# Editing a nanobody against a RidA family protein

The target was a RidA family protein from Actinomycetes: MTTDFSHPAGLLDQKDYWPVAVGTGSRVVTLAGQVGVSAAGAVEAADLAGQIHSALRNVATGVRGAGGDVHDIARLTFYVVGWTPDLAEVLFEGVARAQAGEGYPSPMPPLTLIGVQALWSPELLVEIEAIAVLD

The starting nanobody, numbered sequentially along its chain, was: QVQLVESGGGLVQAEGSLRLSCLVSGDYPSYAAKGWYRQAPGKQREFVARIYGSGTTEYADSVRGRFTISKDNSKKTLYLQMGSLQPEDTAVYYCRLIGGGDYWGQGTQVTVSS

Modelled complex:
């Protein structure tokens, strides 16, 4: 295991993601932000949950292409168009789809979510970037 | 500390029906995905059916149209209604919850006689 997750004392006890990851290895993998599109560029879902699942699948593809897998991911950042707290259940349903379908851990690696006004195209609702550590 | 306990397995004749139950105890997030997996002797564990917090369902192609997944939130219970059972459905069936953790039950045996 190249990534150790922990919950140090004094940090908020959040059940959806680990607050700390320590990656041990000689290679850092960074990915361009991934959106919910196919390899051909077609948007794979109209709704936020579906686009999160699609984008996380693309992150997994990128990490696998670099020689790793989703358990090597040490950090995720979500950029969500028009974020409000009312969207939390929809967001985490998309995450659960990726956990169930793509093998992402539960809890997730350390995760940041930031609301944004817009992404590259108006039909895109989420963009996800990741950092992984490999041996 | 989420725990999952399956029940309802048993021996049934081909073309028969069986209903599996999974009692979920402990605290888990509303968005957690709940599902059924199965493992036949000498085979890898395979996905059967899943239900998300929204109520959206997914099925393996091999069971689509024959199996129905459902949940009763008030009873904290996940169900799998299995119809038109065939000998190929013989397996240990496992309940899984993923979201805020990844939890599995101990499994319940389903045997379909020809």
């Amino acid at each position: 295991m190249t990534t150790d997750f922990s919950h140090p004392a004094g940090l908020l006890d959040q059940k959806d993601y680990w607050p700390v990851a320590v990656g041990t290895g000689s290679r850092v993998v960074t990915l361009a932000g991934q959106v919910g599109v196919s390899a051909a560029g077609a948007v794979e879902a109209a709704d936020l949950a579906g686009q999160i699942h699609s984008a996380l699948r693309n992150v997994a593809t990128g990490v696998r292409g670099a020689g790793g897998d989703v358990h090597d991911i040490a950090r995720l950042t979500f950029y969500v168009v028009g974020w409000t707290p009312d969207l939390a259940e929809v967001l985490f349903e998309g995450v659960a789809r990726a956990q169930a379908g793509e093998g992402y851990p539960s809890p997730m690696p350390p995760l940041t979510l930031i609301g944004v006004q817009a992404l590259w195209s108006p039909e895109l609702l989420v963009e996800i970037e990741a950092i992984a550590v490999l041996d | 500390q989420v725990q999952l306990v399956e029940s309802g397995g048993g021996l049934v004749q081909a073309e028969g029906s069986l209903r599996l139950s999974c009692l979920v105890s402990g605290d888990y997030p509303s968005y957690a995905a709940k599902g059924w997996y199965r493992q036949a002797p000498g085979k890898q564990r395979e996905f059967v059916a899943r239900i998300y917090g929204s109520g959206t369902t997914e099925y393996a192609d091999s069971v689509r149209g024959r199996f129905t997944i459902s949940k009763d939130n008030s009873k904290k219970t996940l169900y799998l209604q299995m119809g038109s059972l065939q000998p190929e459905d013989t397996a240990v069936y496992y309940c899984r919850l993923i979201g805020g953790g990844d939890y599995w039950g101990q499994g319940t045996q389903v045997t379909v006689s020809s």

All structures were modelled, and computation rather than experiment decided whether an edit strengthened binding, weakened it or left it unchanged.

## 1. P29H and G53N

With P29H in CDR1 and G53N in CDR2, the nanobody was a far poorer predicted binder. Its Pro29 had only grazed target Asp16, and its Gly53 target Glu93. The variant could not be placed reliably on the target, and such faint original contacts did not explain why.

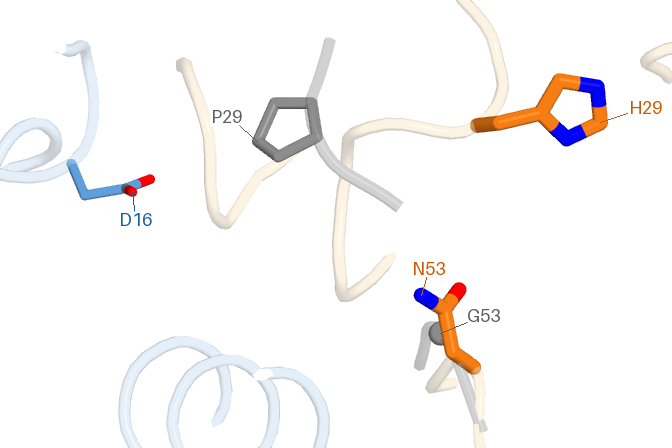
The G53N and P29H edits near target Asp16, with old side chains gray, new ones orange and target residues blue. Throughout, dashed lines are the polar contacts of just the one model drawn; the text counts only contacts that most of the models share.

## 2. Y31L and G101H

Combining Y31L in CDR1 with G101H in CDR3 gave a much poorer predicted binder. Binder Tyr31 had hydrogen-bonded to target Asp16 and rested against Asp16 and Phe92, while the Gly101 backbone bonded to target Ser106. No dependable binding mode remained. Leucine lacks tyrosine's hydroxyl and ring, but either edit could have been responsible.

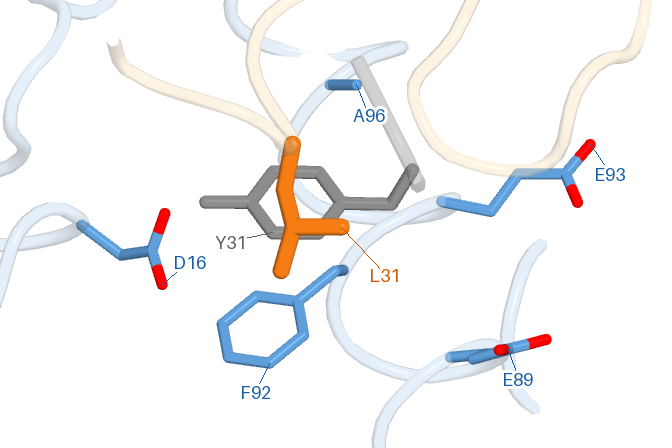
Y31L with target Asp16, Phe92 and Glu93.

## 3. G101Q

G101Q alone made a far poorer predicted binder, with no clear position on the target. Glutamine keeps the backbone atoms that bonded to target Ser106, so the likelier problem was its bulk, or the loss of a loop shape that glycine adopts easily.

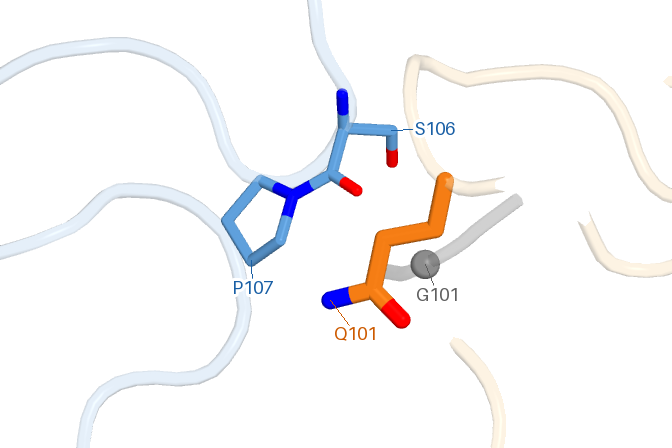
G101Q laid onto the earlier design's pose, beside target Ser106 and Pro107.

## 4. G99Q

The G99Q variant was also a much poorer predicted binder. Gly99 in CDR3 had made another backbone hydrogen bond to target Ser106, and with glutamine the model found no convincing complex. This stretch of loop probably needed to lie close against the target.

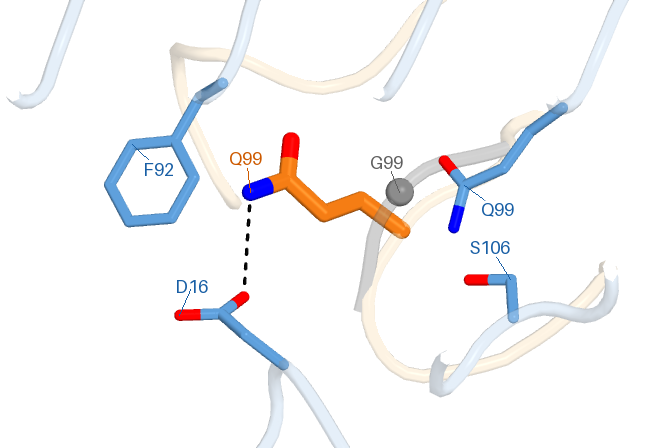
G99Q with target Asp16, Phe92, Gln99 and Ser106.

## 5. I98F

A far poorer predicted binder resulted from I98F. Ile98 in CDR3 had nestled against target Gln99, Ala100 and Ser106, whereas the variant's placement was uncertain. Phenylalanine is also hydrophobic, so its larger, rigid ring may simply not have fitted.

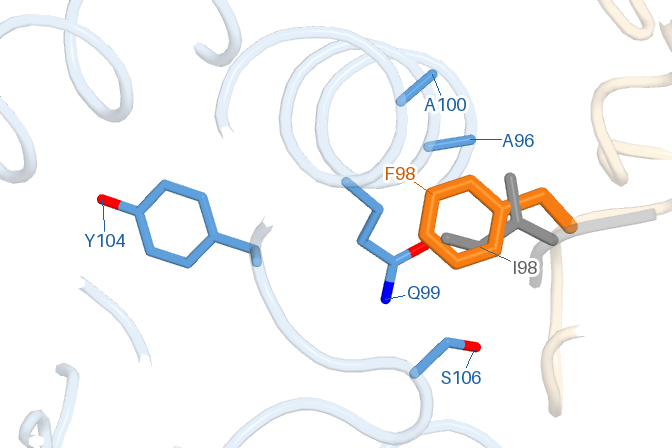
I98F among target Ala96, Gln99, Ala100 and Ser106.

## 6. G100F and D102E

The CDR3 pair G100F and D102E produced a much poorer predicted binder, without a trustworthy pose. Binder Gly100 had bonded through its backbone to target Ser106, which Asp102 only brushed. Adding a ring to glycine was the more drastic edit, though this variant could not separate the two.

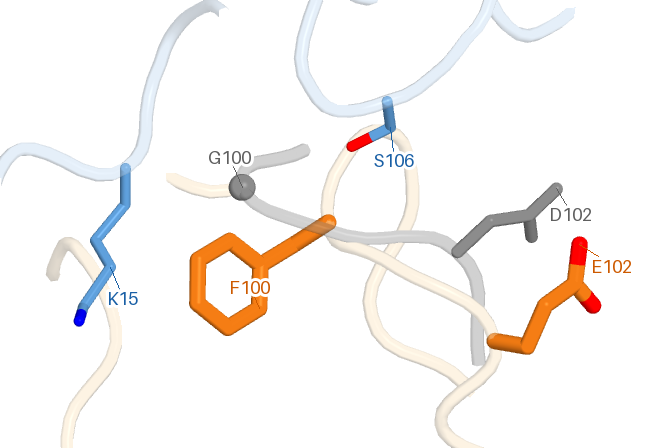
G100F and D102E near target Lys15 and Ser106.

## 7. Y31H and G99Y

Y31H with G99Y was a poorer predicted binder, again with no settled placement. Histidine is aromatic and polar, but may have been too short to reproduce Tyr31's bond to target Asp16. Tyrosine at binder position 99 meanwhile added bulk where the backbone had met target Ser106.

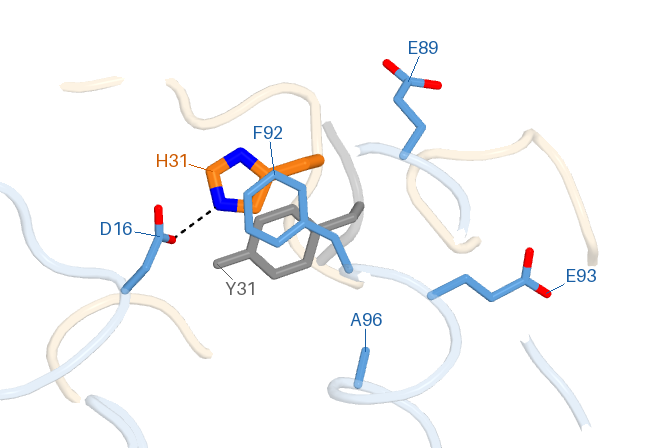
Y31H with target Asp16, Phe92 and Glu93.

## 8. I98D

I98D left the nanobody a far poorer predicted binder, and no reliable complex formed in the model. Burying a carboxylate where isoleucine had met target Gln99, Ala100 and Ser106 would probably be costly. Together with I98F, this suggested a site sensitive to both shape and polarity.

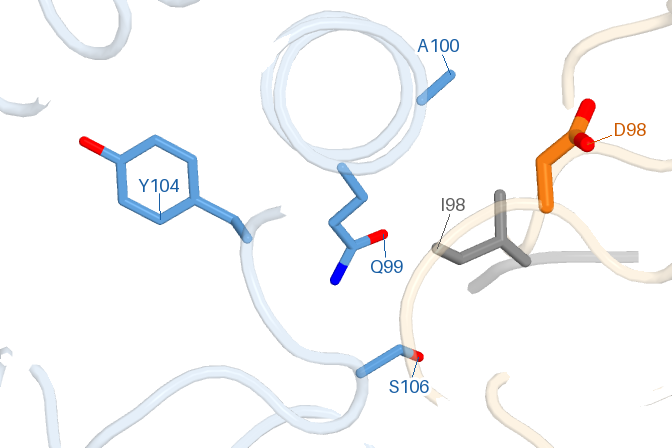
I98D with target Gln99, Ala100 and Ser106.

## 9. P29R

P29R gave a better predicted binder and became the parent sequence. Binder Pro29 had grazed target Asp16, while Arg29 only skimmed target Lys15, a like charge. Binder Tyr31 also lost its close packing with Asp16 but kept the hydrogen bond. These contacts did not explain the gain, although removing proline may have let CDR1 settle differently.

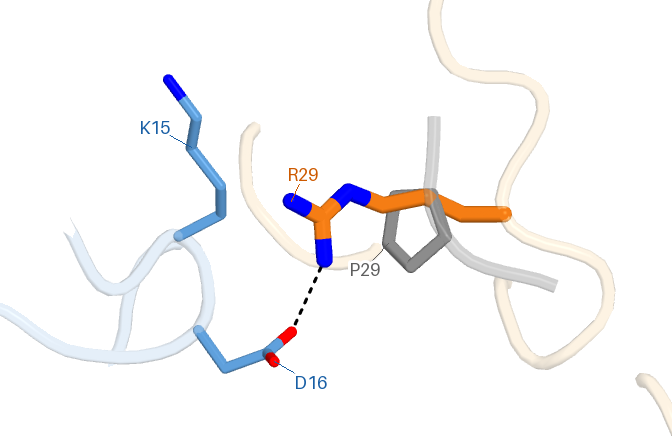
P29R near target Lys15 and Asp16.

## 10. Y31H and R50K

Relative to the new parent sequence, Y31H with R50K was a much poorer predicted binder whose pose could not be resolved. Tyr31 had engaged target Asp16 and Phe92, and Arg50 in CDR2 had leaned on target Ala100. Lysine kept the charge but lost arginine's flat end. Every Tyr31 replacement had fared badly, though always alongside another edit.

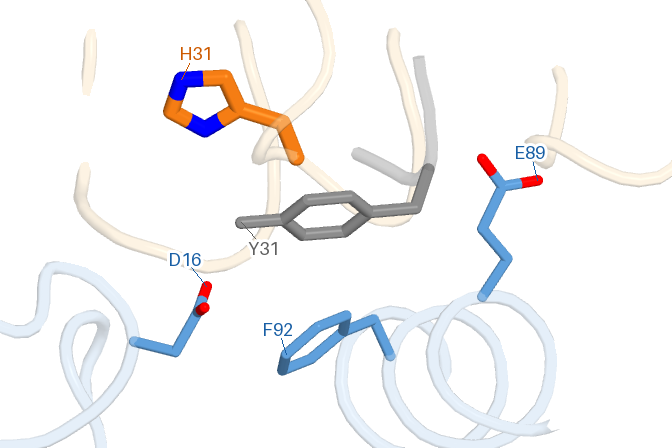
Y31H laid onto the earlier design's pose, with target Asp16, Glu89 and Phe92.

## 11. G53T

The single edit G53T yielded a poorer predicted binder. Threonine, like glycine, made only glancing contact with target Glu93, so the contacts offered no explanation. One possibility is that this bend of CDR2 preferred glycine's backbone freedom.

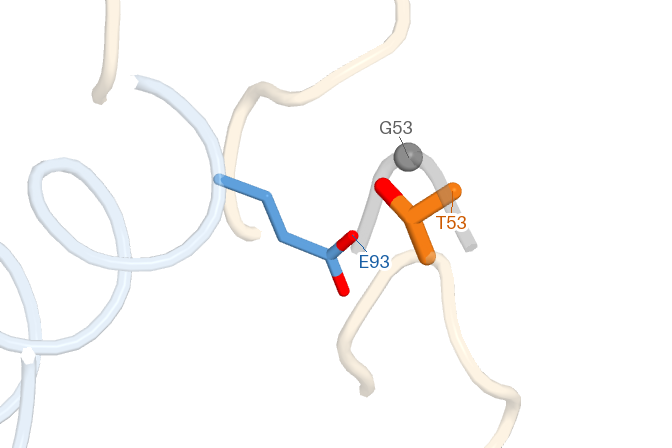
G53T beside target Glu93.

## 12. G53A and G101S

G53A and G101S together made a far poorer predicted binder, with no credible placement. The binder's two glycines had sat by target Glu93 and Ser106, respectively. Even small side chains were not tolerated in combination, consistent with the earlier single edits at both positions.

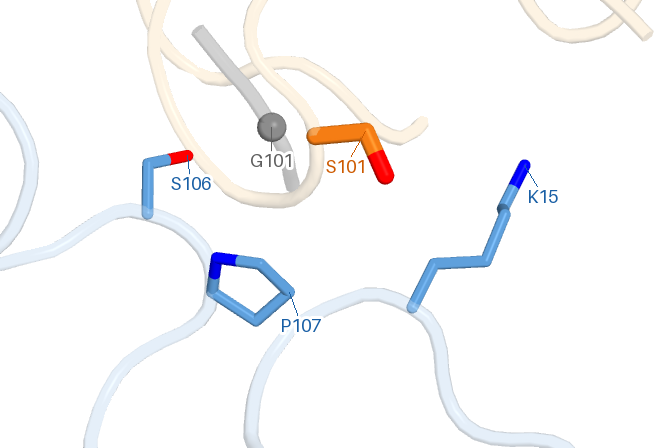
G101S with target Lys15, Ser106 and Pro107.

## 13. R29P and A33V

Pairing the reversion R29P with A33V in CDR1 gave a poorer predicted binder. Pro29 made no lasting contact, but Val33 pressed against target Ala96 and Ala100, which alanine had hardly reached. Binder Tyr31 gained contact with target Glu93, and binder Arg50 bonded to the target's Ala100 backbone.

However, binder Tyr52 lost its packing with Glu93, and binder Gly99 and Gly100 lost their bonds to target Ser106. Valine may have shifted the interface, but its effect could not be separated from the reversion.

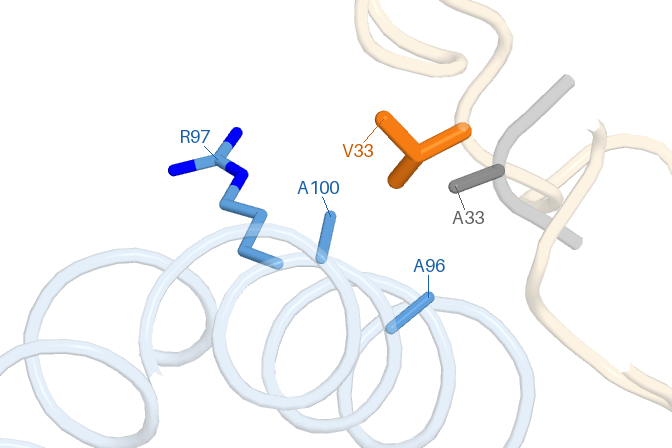
A33V with target Ala96, Arg97 and Ala100.

## 14. R29P and G53S

R29P with G53S was a far poorer predicted binder. The restored proline had no persistent target contact, while binder Ser53 gained a hydrogen bond to target Glu93. That bond evidently did not make up for giving up both Arg29 and Gly53.

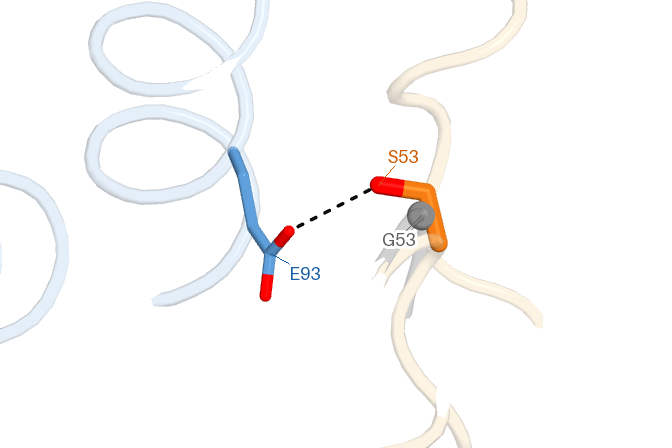
G53S beside target Glu93.

## 15. T56D and I98L

T56D in CDR2 with I98L in CDR3 made a better predicted binder, and both edits were carried forward. Binder Thr56 had just reached target Arg97, whereas Asp56 formed a salt bridge with it, despite lying near the negatively charged Glu93.

Leu98 met target Gln99, Ala100 and Ser106, while isoleucine in the parent sequence had packed against only Gln99 and Ser106. Leucine keeps isoleucine's size and hydrophobicity but branches differently. Either edit, or both, could have supplied the gain.

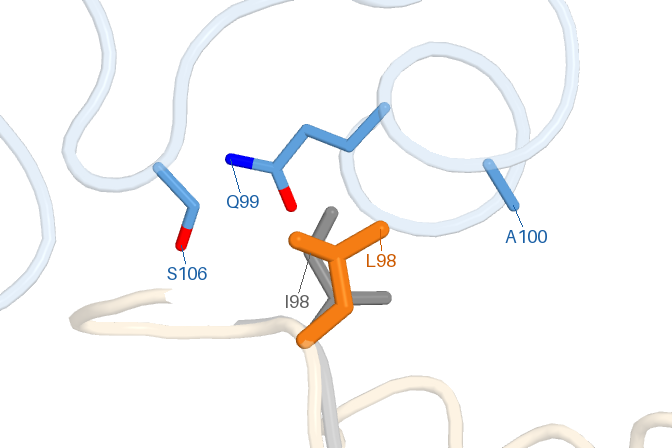
I98L with target Gln99, Ala100 and Ser106.

## 16. S30E and S54T

A better predicted binder came from S30E in CDR1 and S54T in CDR2, and both joined the parent sequence. Binder Ser30 by then only brushed target Glu89, and Glu30 found no steady partner. Thr54 kept one of serine's hydrogen bonds to target Glu93, lost the backbone one, and added packing against Glu89 and Glu93, plausibly through its extra methyl group.

Elsewhere, binder Asp56 traded its Arg97 salt bridge for contact with Glu93, and the Gly100 backbone gained a bond to target Asp16. Binder Arg50 lost its contact with target Ala100, and Gly99 its bond to Ser106. With so much rearranged, neither edit could be credited alone.

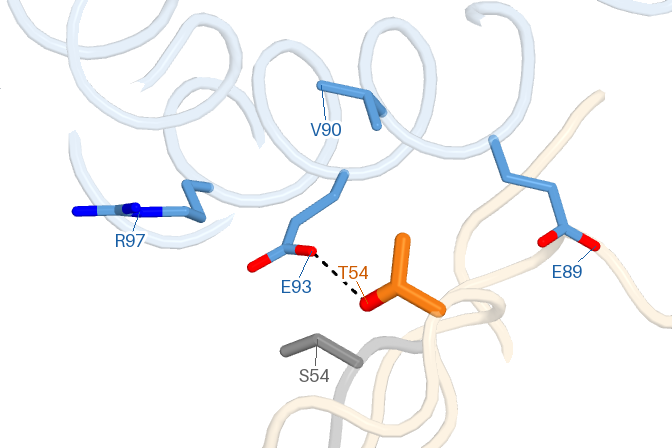
S54T with target Glu89, Val90, Glu93 and Arg97.

## 17. G100F

On its own, G100F produced a much poorer predicted binder, lacking any well-defined pose. The binder's Gly100 backbone had bridged target Asp16 and Ser106, and a phenyl ring probably prevented that close approach. This edit might also have been enough to account for variant 6.

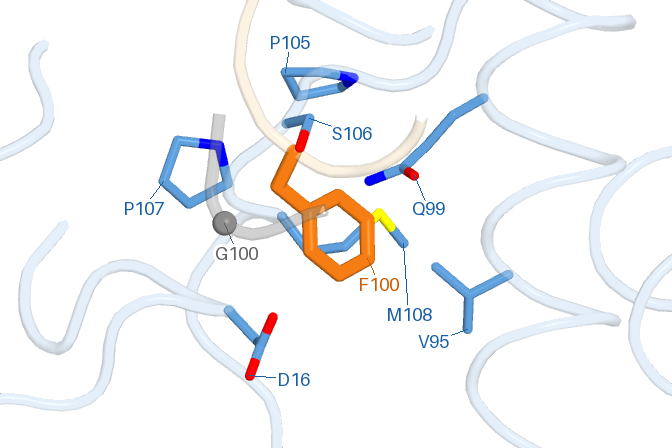
G100F laid onto the earlier design's pose, with target Asp16, Gln99, Ser106 and Pro107.

## What the target wants from a binder

Variant 16 was the best design, a far better predicted binder than the start, with a confidently modelled interface. It carried P29R, S30E, S54T, T56D and I98L: QVQLVESGGGLVQAEGSLRLSCLVSGDYREYAAKGWYRQAPGKQREFVARIYGTGDTEYADSVRGRFTISKDNSKKTLYLQMGSLQPEDTAVYYCRLLGGGDYWGQGTQVTVSS

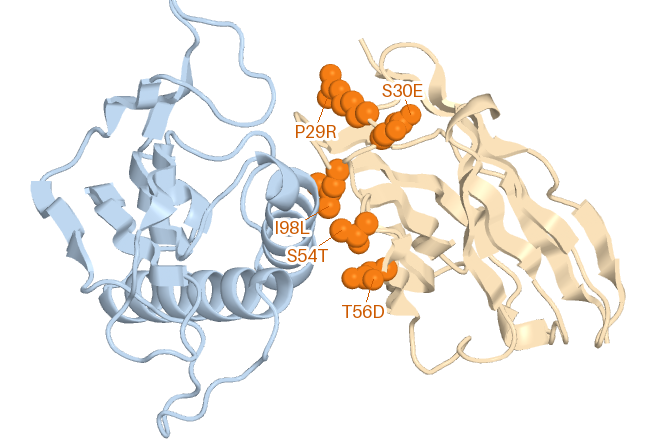
The whole final complex, with the target pale blue, the binder pale orange and side chains that differ from the start as orange spheres.

At the target's Asp16 and Ser106 loops, the predictions favored close backbone contact from CDR3, with glycine at binder positions 99, 100 and 101. Beside these, position 98 suited a medium-sized aliphatic side chain against target Gln99 and Ala100.

In CDR1, they favored arginine over proline at position 29. Tyr31 linked target Asp16 and Phe92, though it was never tested alone, and binder Asp27 formed a salt bridge with target Lys15.

In CDR2, Tyr52 lay across target Glu93, Ala96 and Arg97, and the small hydroxyl-bearing Thr54 engaged Glu89 and Glu93. Asp56 was accommodated, but its salt bridge did not appear essential.

The predictions argued against adding side chains at Gly53 or the CDR3 glycines, and against a ring or negative charge at position 98. An extra contact did not by itself make a better predicted binder.